The starting design was a nanobody of 121 residues directed against an S-protein homolog from cotton (Gossypium).

Target sequence: MNASPINWLLSLMHLFVASEAILPRHKVDVLIYNYLQNGTDLTVHCKSKDDDLGVHLLAFRNYYEFKFRPNLFGTTLFYCSMQWDGRMHWFDIYTSERDTCTYCLWNVKPEGPCLVEYKKVTCYSWNTDA

Starting nanobody: QVQLVESGGGLVQAGGSLRLSCTASGYISNIHVMAWYRQAPGKERELVAAITSRGRPGYADSVKGRFTISRDNTKNTVSLQMDSLKPEDTAVYYCNAEIRLVGRPELYDFWGQGTQVTVSS

Co-folded model of the target and the binder:
């Protein structure tokens, strides 16, 4: 049961600006598009600490979409394998430390994934461990 | 092989302080998150505090303002400074780390064996 009505309201108002621990977490939408080349299928497999999102086969310019709420501890990380032509690549598709997008659109190119935002594209290299 | 070794547990009076330490050793490429969990008798294990590789901490509501998590990436060590301890903080405290091994891209969870913290009134 909540605190007294006034105490509850003041807590929400004062902490509305200051703390994410009291407010609902923002929902994040991740889209992963196959931008390799025509005729090349992309196999995507994304995981987090607690989730295995399964294997998805994407034809050129098709996409896979998943949604989540970042954890309250700021430690959310999803990493994906990206496989085509017999070669596997890895990338951290979302991390709470790096990403501020709530709609995170990724174009996967051979050189690496590119995050597409309003009038800005940021491209990353593949994780080197794979 | 990765090993997480905890230290610093013990018996302390209410209002007192303890500092837990945990060091990860082994064939480690990097450590994403280091964390402390605790489990009291008859209760489920709960996350107490976590800290990212860039030093961003997070805390359970029950310990905010009393506990401070810190991390030394050069030693792969996480510490939990526990101040203003209460009897309800009595639990086994477990170190946890999300680790990438050398040559592997996946994250794996590793756990310490646990260290007992007992807070008497």
């Amino acid at each position: 049961m909540n605190a007294s009505p006034i105490n509850w309201l003041l807590s929400l108002m004062h902490l509305f600006v200051a703390s994410e621990a009291i407010l609902p977490r923002h929902k994040v939408d991740v889209l992963i598009y196959n931008y390799l080349q025509n005729g090349t299928d992309l196999t995507v497999h994304c995981k987090s600490k607690d989730d295995d999102l399964g294997v998805h086969l994407l034809a050129f310019r098709n996409y896979y979409e998943f949604k989540f709420r970042p954890n309250l501890f700021g430690t959310t990380l999803f990493y994906c394998s990206m496989q085509w032509d017999g070669r596997m690549h890895w990338f951290d598709i979302y991390t709470s430390e790096r990403d501020t997008c709530t709609y995170c659109l990724w174009n996967v190119k051979p050189e690496g994934p590119c995050l597409v935002e309003y009038k800005k594209v940021t491209c990353y290299s593949w994780n080197t461990d794979a | 092989q990765v090993q997480l070794v905890e230290s610093g547990g013990g018996l302390v009076q209410a209002g007192g302080s303890l500092r837990l330490s945990c060091t990860a050793s082994g064939y480690i490429s990097n450590i994403h998150v280091m964390a402390w969990y605790r489990q009291a008798p008859g209760k489920e294990r709960e996350l107490v505090a976590a800290i990212t590789s860039r030093g961003r901490p997070g805390y359970a509501d029950s310990v905010k303002g009393r506990f401070t998590i810190s991390r030394d990436n050069t030693k792969n060590t996480v510490s939990l400074q526990m101040d203003s301890l209460k009897p309800e903080d009595t639990a086994v405290y477990y170190c946890n780390a999300e680790i990438r091994l050398v040559g592997r891209p996946e994250l794996y969870d590793f756990w310490g064996q646990g260290t007992q913290v007992t807070v008497s009134s």

Residues are numbered sequentially along each chain, not by an antibody scheme. All structures were computed, and every effect on binding was judged from a predicted interface rather than measured.

The nanobody engaged the target with all three CDRs and part of its framework. CDR1 lay against target T75 and L77, CDR2 hydrogen-bonded to the loop carrying target S96 and E97, and framework L47 covered target F73. The binder's Y37, N96, E98 and D109 gathered around target K49. Elsewhere in CDR3, R100 formed a salt bridge with target D92, while residues 105 to 107 rested on target L77, Y79 and W90. Each new design was compared with the parent sequence, meaning the best one so far.

V33I, in CDR1, was predicted to diminish binding. Valine had rested against target T75, whereas with isoleucine the nanobody could not be placed reliably. There may have been no room for an extra methylene group, and valine stayed.

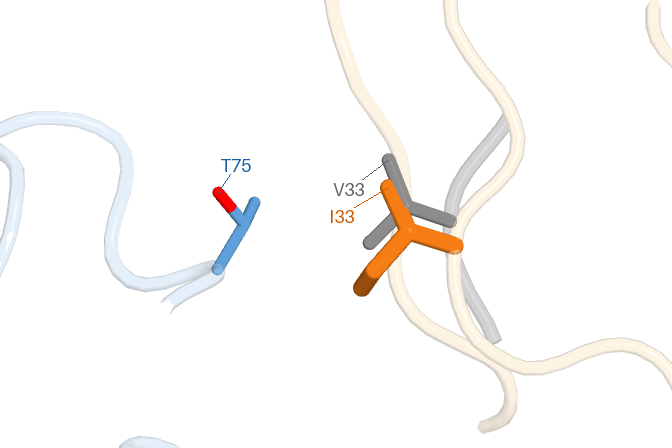
V33I beside target T75, with the old side chain in gray, the new one in orange and target residues in blue. Each close-up shows one of several predicted models, with close polar atoms joined by dashes; only those that persist from model to model count as bonds in the text.

With H32Q, also in CDR1, the modelled interaction got stronger. Histidine and glutamine both lay against target L77, so the contacts did not explain the gain, although a flexible side chain may have fitted more easily than a ring. Q32 entered the parent sequence.

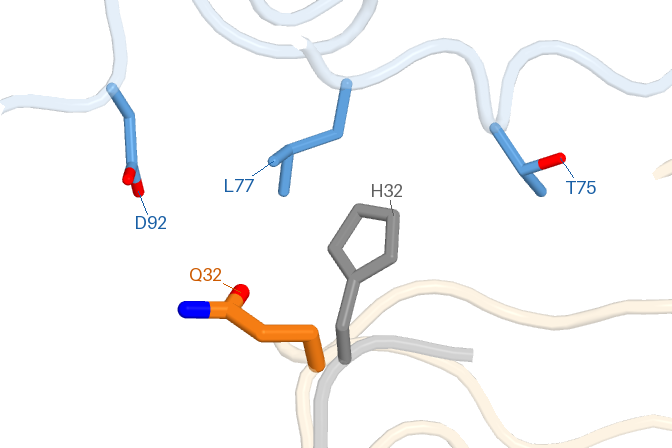
H32Q with target T75, L77 and D92.

Y59S in CDR2 together with N96S in CDR3 made the nanobody less likely to bind, by the model. Y59 had grazed target F73 and N96 had hydrogen-bonded to target K49, but neither serine held a steady contact. The binder shifted, losing the packing of T52 against target E97 and of E106 against target W90. Serine may have been too short to reach the lysine, but the two effects could not be separated. Both substitutions were dropped.

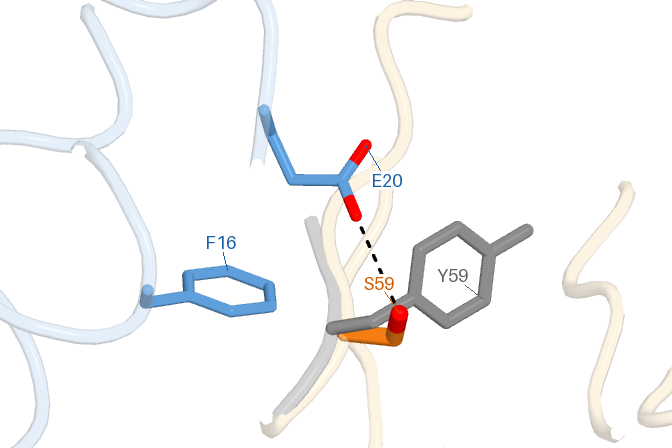
Y59S with target F16 and E20, the old binder laid onto the new pose.

The CDR2 substitution S53Y was predicted to be tolerated. Serine and tyrosine each only brushed target E97, so the ring apparently found nothing new to hold. The parent sequence kept serine.

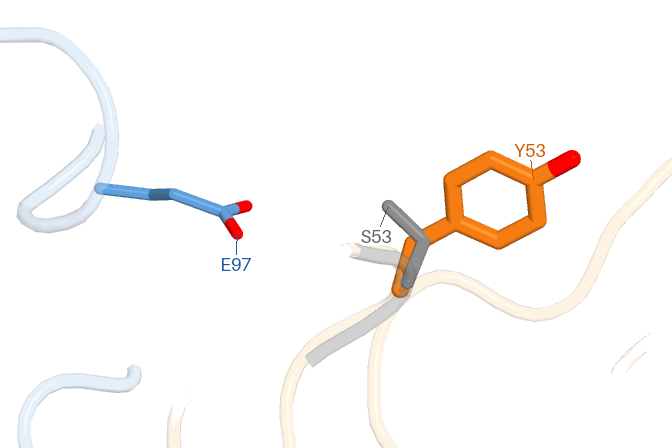
S53Y and target E97.

Combining Y59M in CDR2 with E106L in CDR3 weakened the modelled interaction. Methionine, like tyrosine, just reached target F73. Leucine kept the glutamate's contact with target W90 and added target Y79, yet this extra hydrophobic packing did not make a better design. Losing the negative charge may have mattered, though either substitution could have been responsible, and neither was kept.

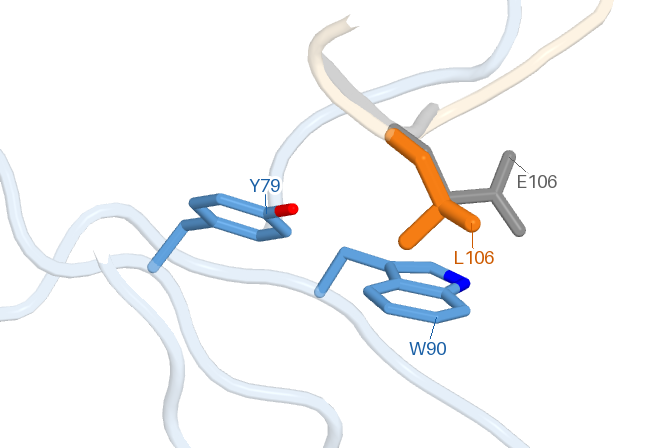
E106L with target Y79 and W90, the old binder laid onto the new pose.

R54K, in CDR2, left predicted binding about the same. Lysine preserved the positive charge and the packing against target E97, while a backbone hydrogen bond to that residue disappeared at no evident cost. The parent sequence was unchanged.

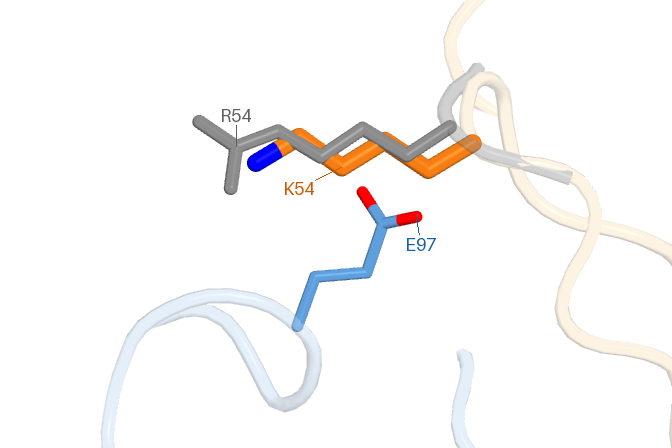
R54K and target E97.

The CDR3 substitution R100G was predicted to be severely damaging. Glycine had no side chain to replace the salt bridge with target D92, and no dependable binding arrangement emerged. The ion pair probably anchored the loop, which glycine may also have made more mobile. Arginine was retained.

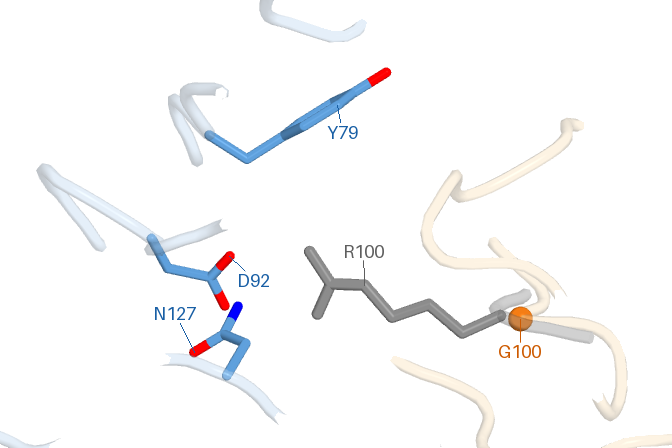
R100G with target Y79, D92 and N127, the variant laid onto the earlier design's pose.

When Y59I in CDR2 was paired with P105L in CDR3, the nanobody became far less likely to bind, by the model. Y59 had skimmed target F73 and P105 had lain against target W90, but the new complex was too uncertain for contacts to be read. Leucine might have crowded the tryptophan, although the isoleucine could not be ruled out as the cause. The pair was discarded.

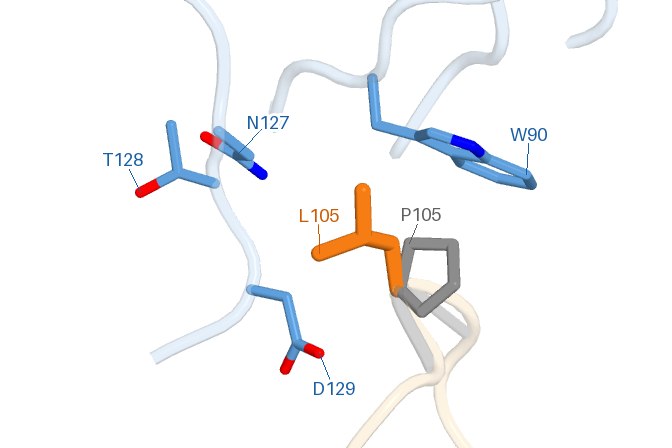
P105L with target W90, N127, T128 and D129.

S53R, in CDR2, was predicted to boost binding. Arginine made only the same marginal contact with target E97 as serine, so no new bond accounted for the result. Longer-range attraction to the glutamate was a plausible reason, and would fit the lack of benefit from uncharged tyrosine. R53 was carried forward.

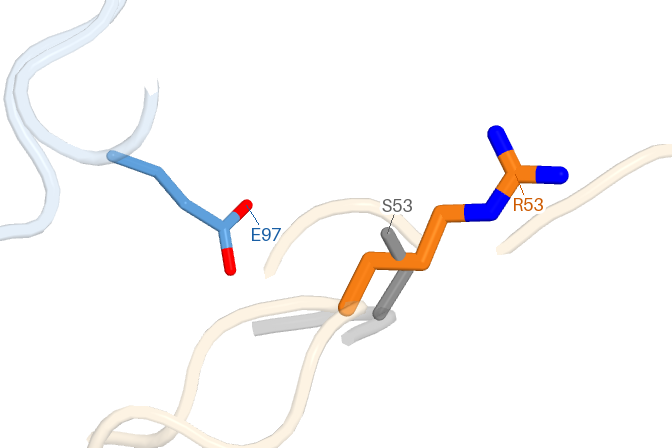
S53R and target E97.

The modelled interaction got weaker with G58S in CDR2. Glycine had hardly met target F73, whereas serine pressed against it and hydrogen-bonded to its backbone. Binder R56 also gained contact with target G74, but lost its hydrogen bond to the backbone of target S96. Binder A60 came away from target F73, and E106 from target W90. The local gain seemed to have been paid for across the interface, and glycine stayed.

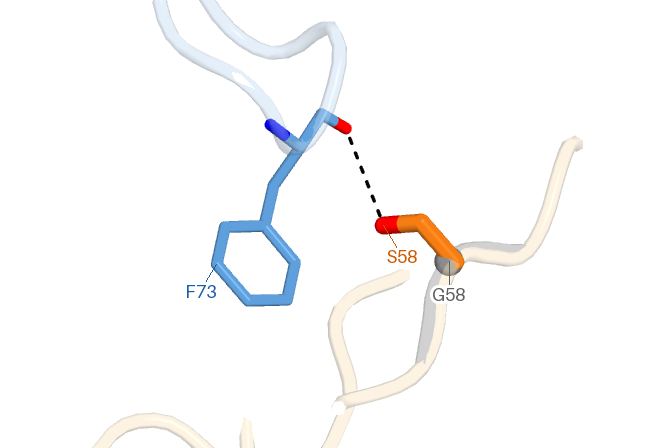
G58S and target F73, the old binder laid onto the new pose.

In CDR3, E98Y was predicted to be advantageous. Glutamate had formed a salt bridge with target K49, while tyrosine lay along that lysine and hydrogen-bonded to its backbone. A lysine offers a hydrocarbon stem as well as a charged tip. With binder D109 already pairing with the charge, covering the stem was probably worth more than another acid. Y98 joined the parent sequence.

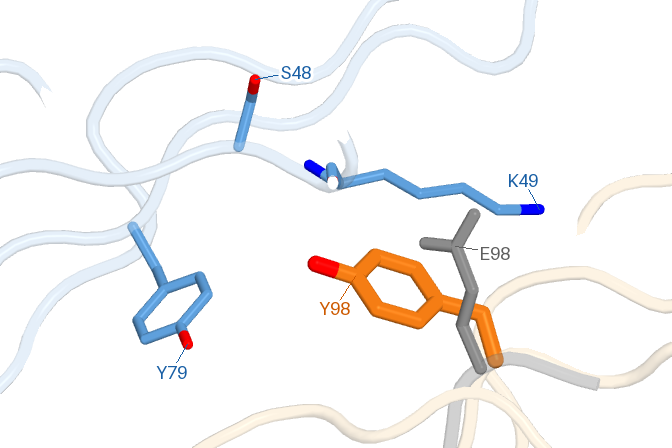
E98Y with target S48, K49 and Y79.

T52A and Y59L, made together in CDR2, were predicted to be tolerated. Alanine still touched target E97 but could not keep threonine's hydrogen bond to it, and leucine remained at the fringe of target F73. Binder A50 gained packing against that phenylalanine, while R56 lost its bond to the backbone of target S96. Gains and losses may have cancelled, and the pair was not adopted.

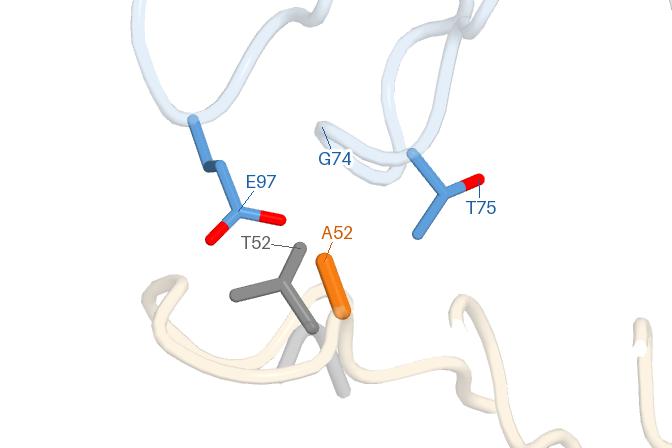
T52A with target G74, T75 and E97.

Y98D, in CDR3, made the modelled interaction much weaker. Aspartate stayed against target K49 and restored a salt bridge, but gave up tyrosine's hydrogen bond to the lysine's backbone. Binder E106 also lost contact with target W90, although R56 gained a bond to the backbone of target G74. Both acids had now fared worse than tyrosine, suggesting that reach and packing mattered more here than charge. Tyrosine remained.

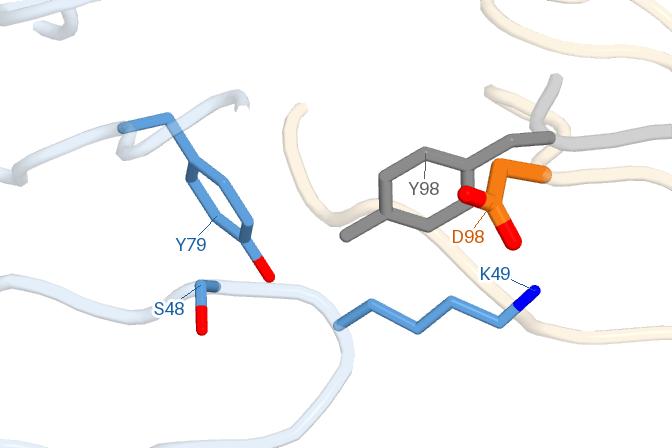
Y98D with target S48, K49 and Y79.

With R100K in CDR3, the nanobody was less likely to bind, by the model. Despite its positive charge, lysine did not form arginine's salt bridge with target D92 and merely grazed target T128. The pairing apparently needed the length and forked hydrogen-bonding geometry of arginine, which was kept.

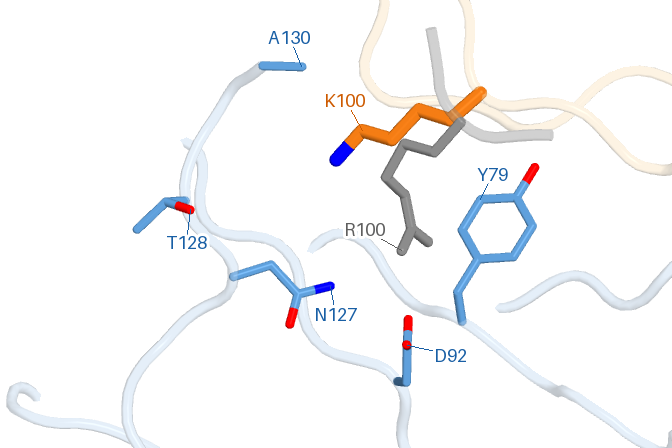
R100K with target Y79, D92, N127, T128 and A130.

At the same position, R100H was predicted to diminish binding sharply. In place of a complex with a salt bridge to target D92, there was no trustworthy placement of the binder. Histidine is shorter and mostly uncharged at neutral pH, so it presumably supplied neither the reach nor the charge. The parent sequence again kept arginine.

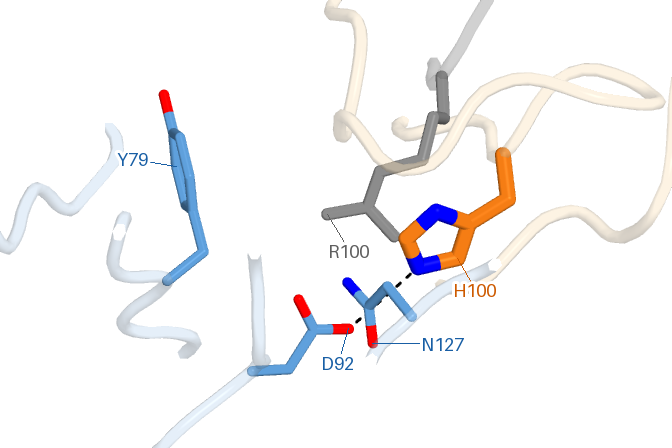
R100H with target Y79, D92 and N127.

R54G in CDR2 combined with P105G in CDR3 strengthened the modelled interaction. G54 gave up the arginine's packing against target E97 but kept the backbone hydrogen bond, which needs no side chain. G105 only brushed target Y79 and W90, where proline had rested on the tryptophan, and neighboring E106 gained a salt bridge with target K47. A more flexible CDR3 may have let that pair form, though neither glycine was tested alone. Both entered the parent sequence.

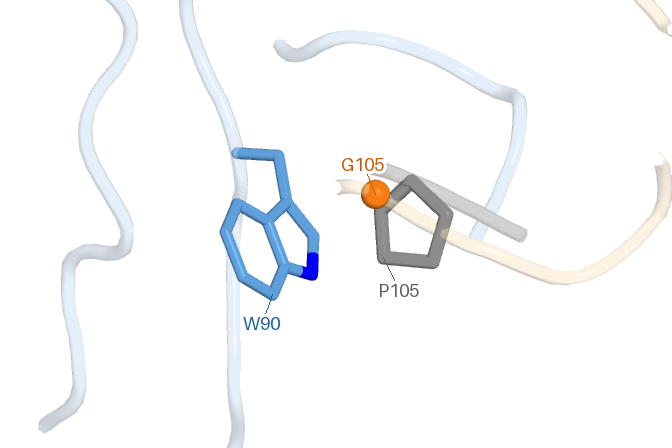
P105G and target W90.

R104S, in CDR3, had no clear effect on predicted binding. Both side chains made only glancing contact with target D129, which suggested a peripheral position. Binder E106 gained a hydrogen bond to target Y79 without any overall benefit, and arginine stayed.

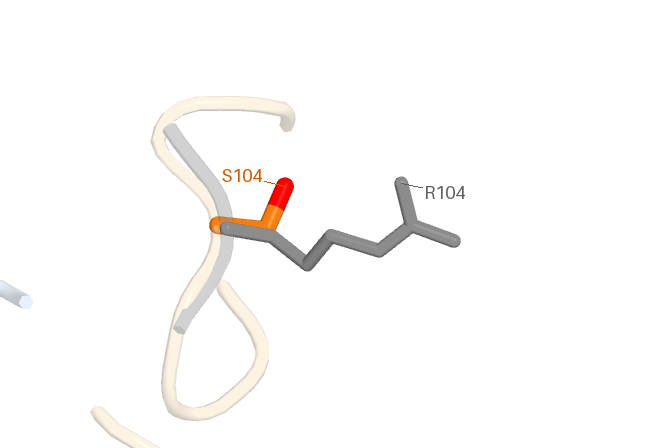
R104S, with no target residue close enough to be drawn.

The best design overall carried H32Q, S53R, R54G, E98Y and P105G. Its interface was modelled with confidence, and it was predicted to bind far better than the starting nanobody.

Final sequence: QVQLVESGGGLVQAGGSLRLSCTASGYISNIQVMAWYRQAPGKERELVAAITRGGRPGYADSVKGRFTISRDNTKNTVSLQMDSLKPEDTAVYYCNAYIRLVGRGELYDFWGQGTQVTVSS

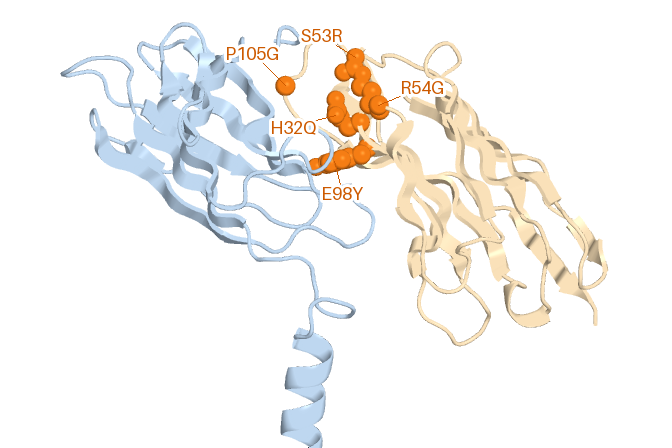
The whole final complex, with the target in pale blue, the binder in pale orange and the side chains that differ from the start as orange spheres.

For this target, the predictions favored arginine at binder position 100, paired with target D92, over lysine, histidine or glycine. Around target K49 they favored tyrosine rather than an acid at position 98, accompanied by hydrogen bonds from binder Y37 and N96 and a salt bridge from D109. Binder E106 and L107 covered the strand surface of target L77, Y79 and W90, with the glutamate also reaching target K47, while framework L47 and A60 covered target F73.

In CDR1, the preferred residues were glutamine at 32, against target L77, and the compact valine at 33, against target T75. Near target E97, the predictions favored arginine at binder position 53, and glycine at 54 was favored in combination with glycine at 105. They argued against enlarging binder V33 or G58, and against the pairs that included N96S, E106L or P105L. Above all, an added contact or salt bridge was not enough to improve predicted binding when contacts elsewhere were lost along with it.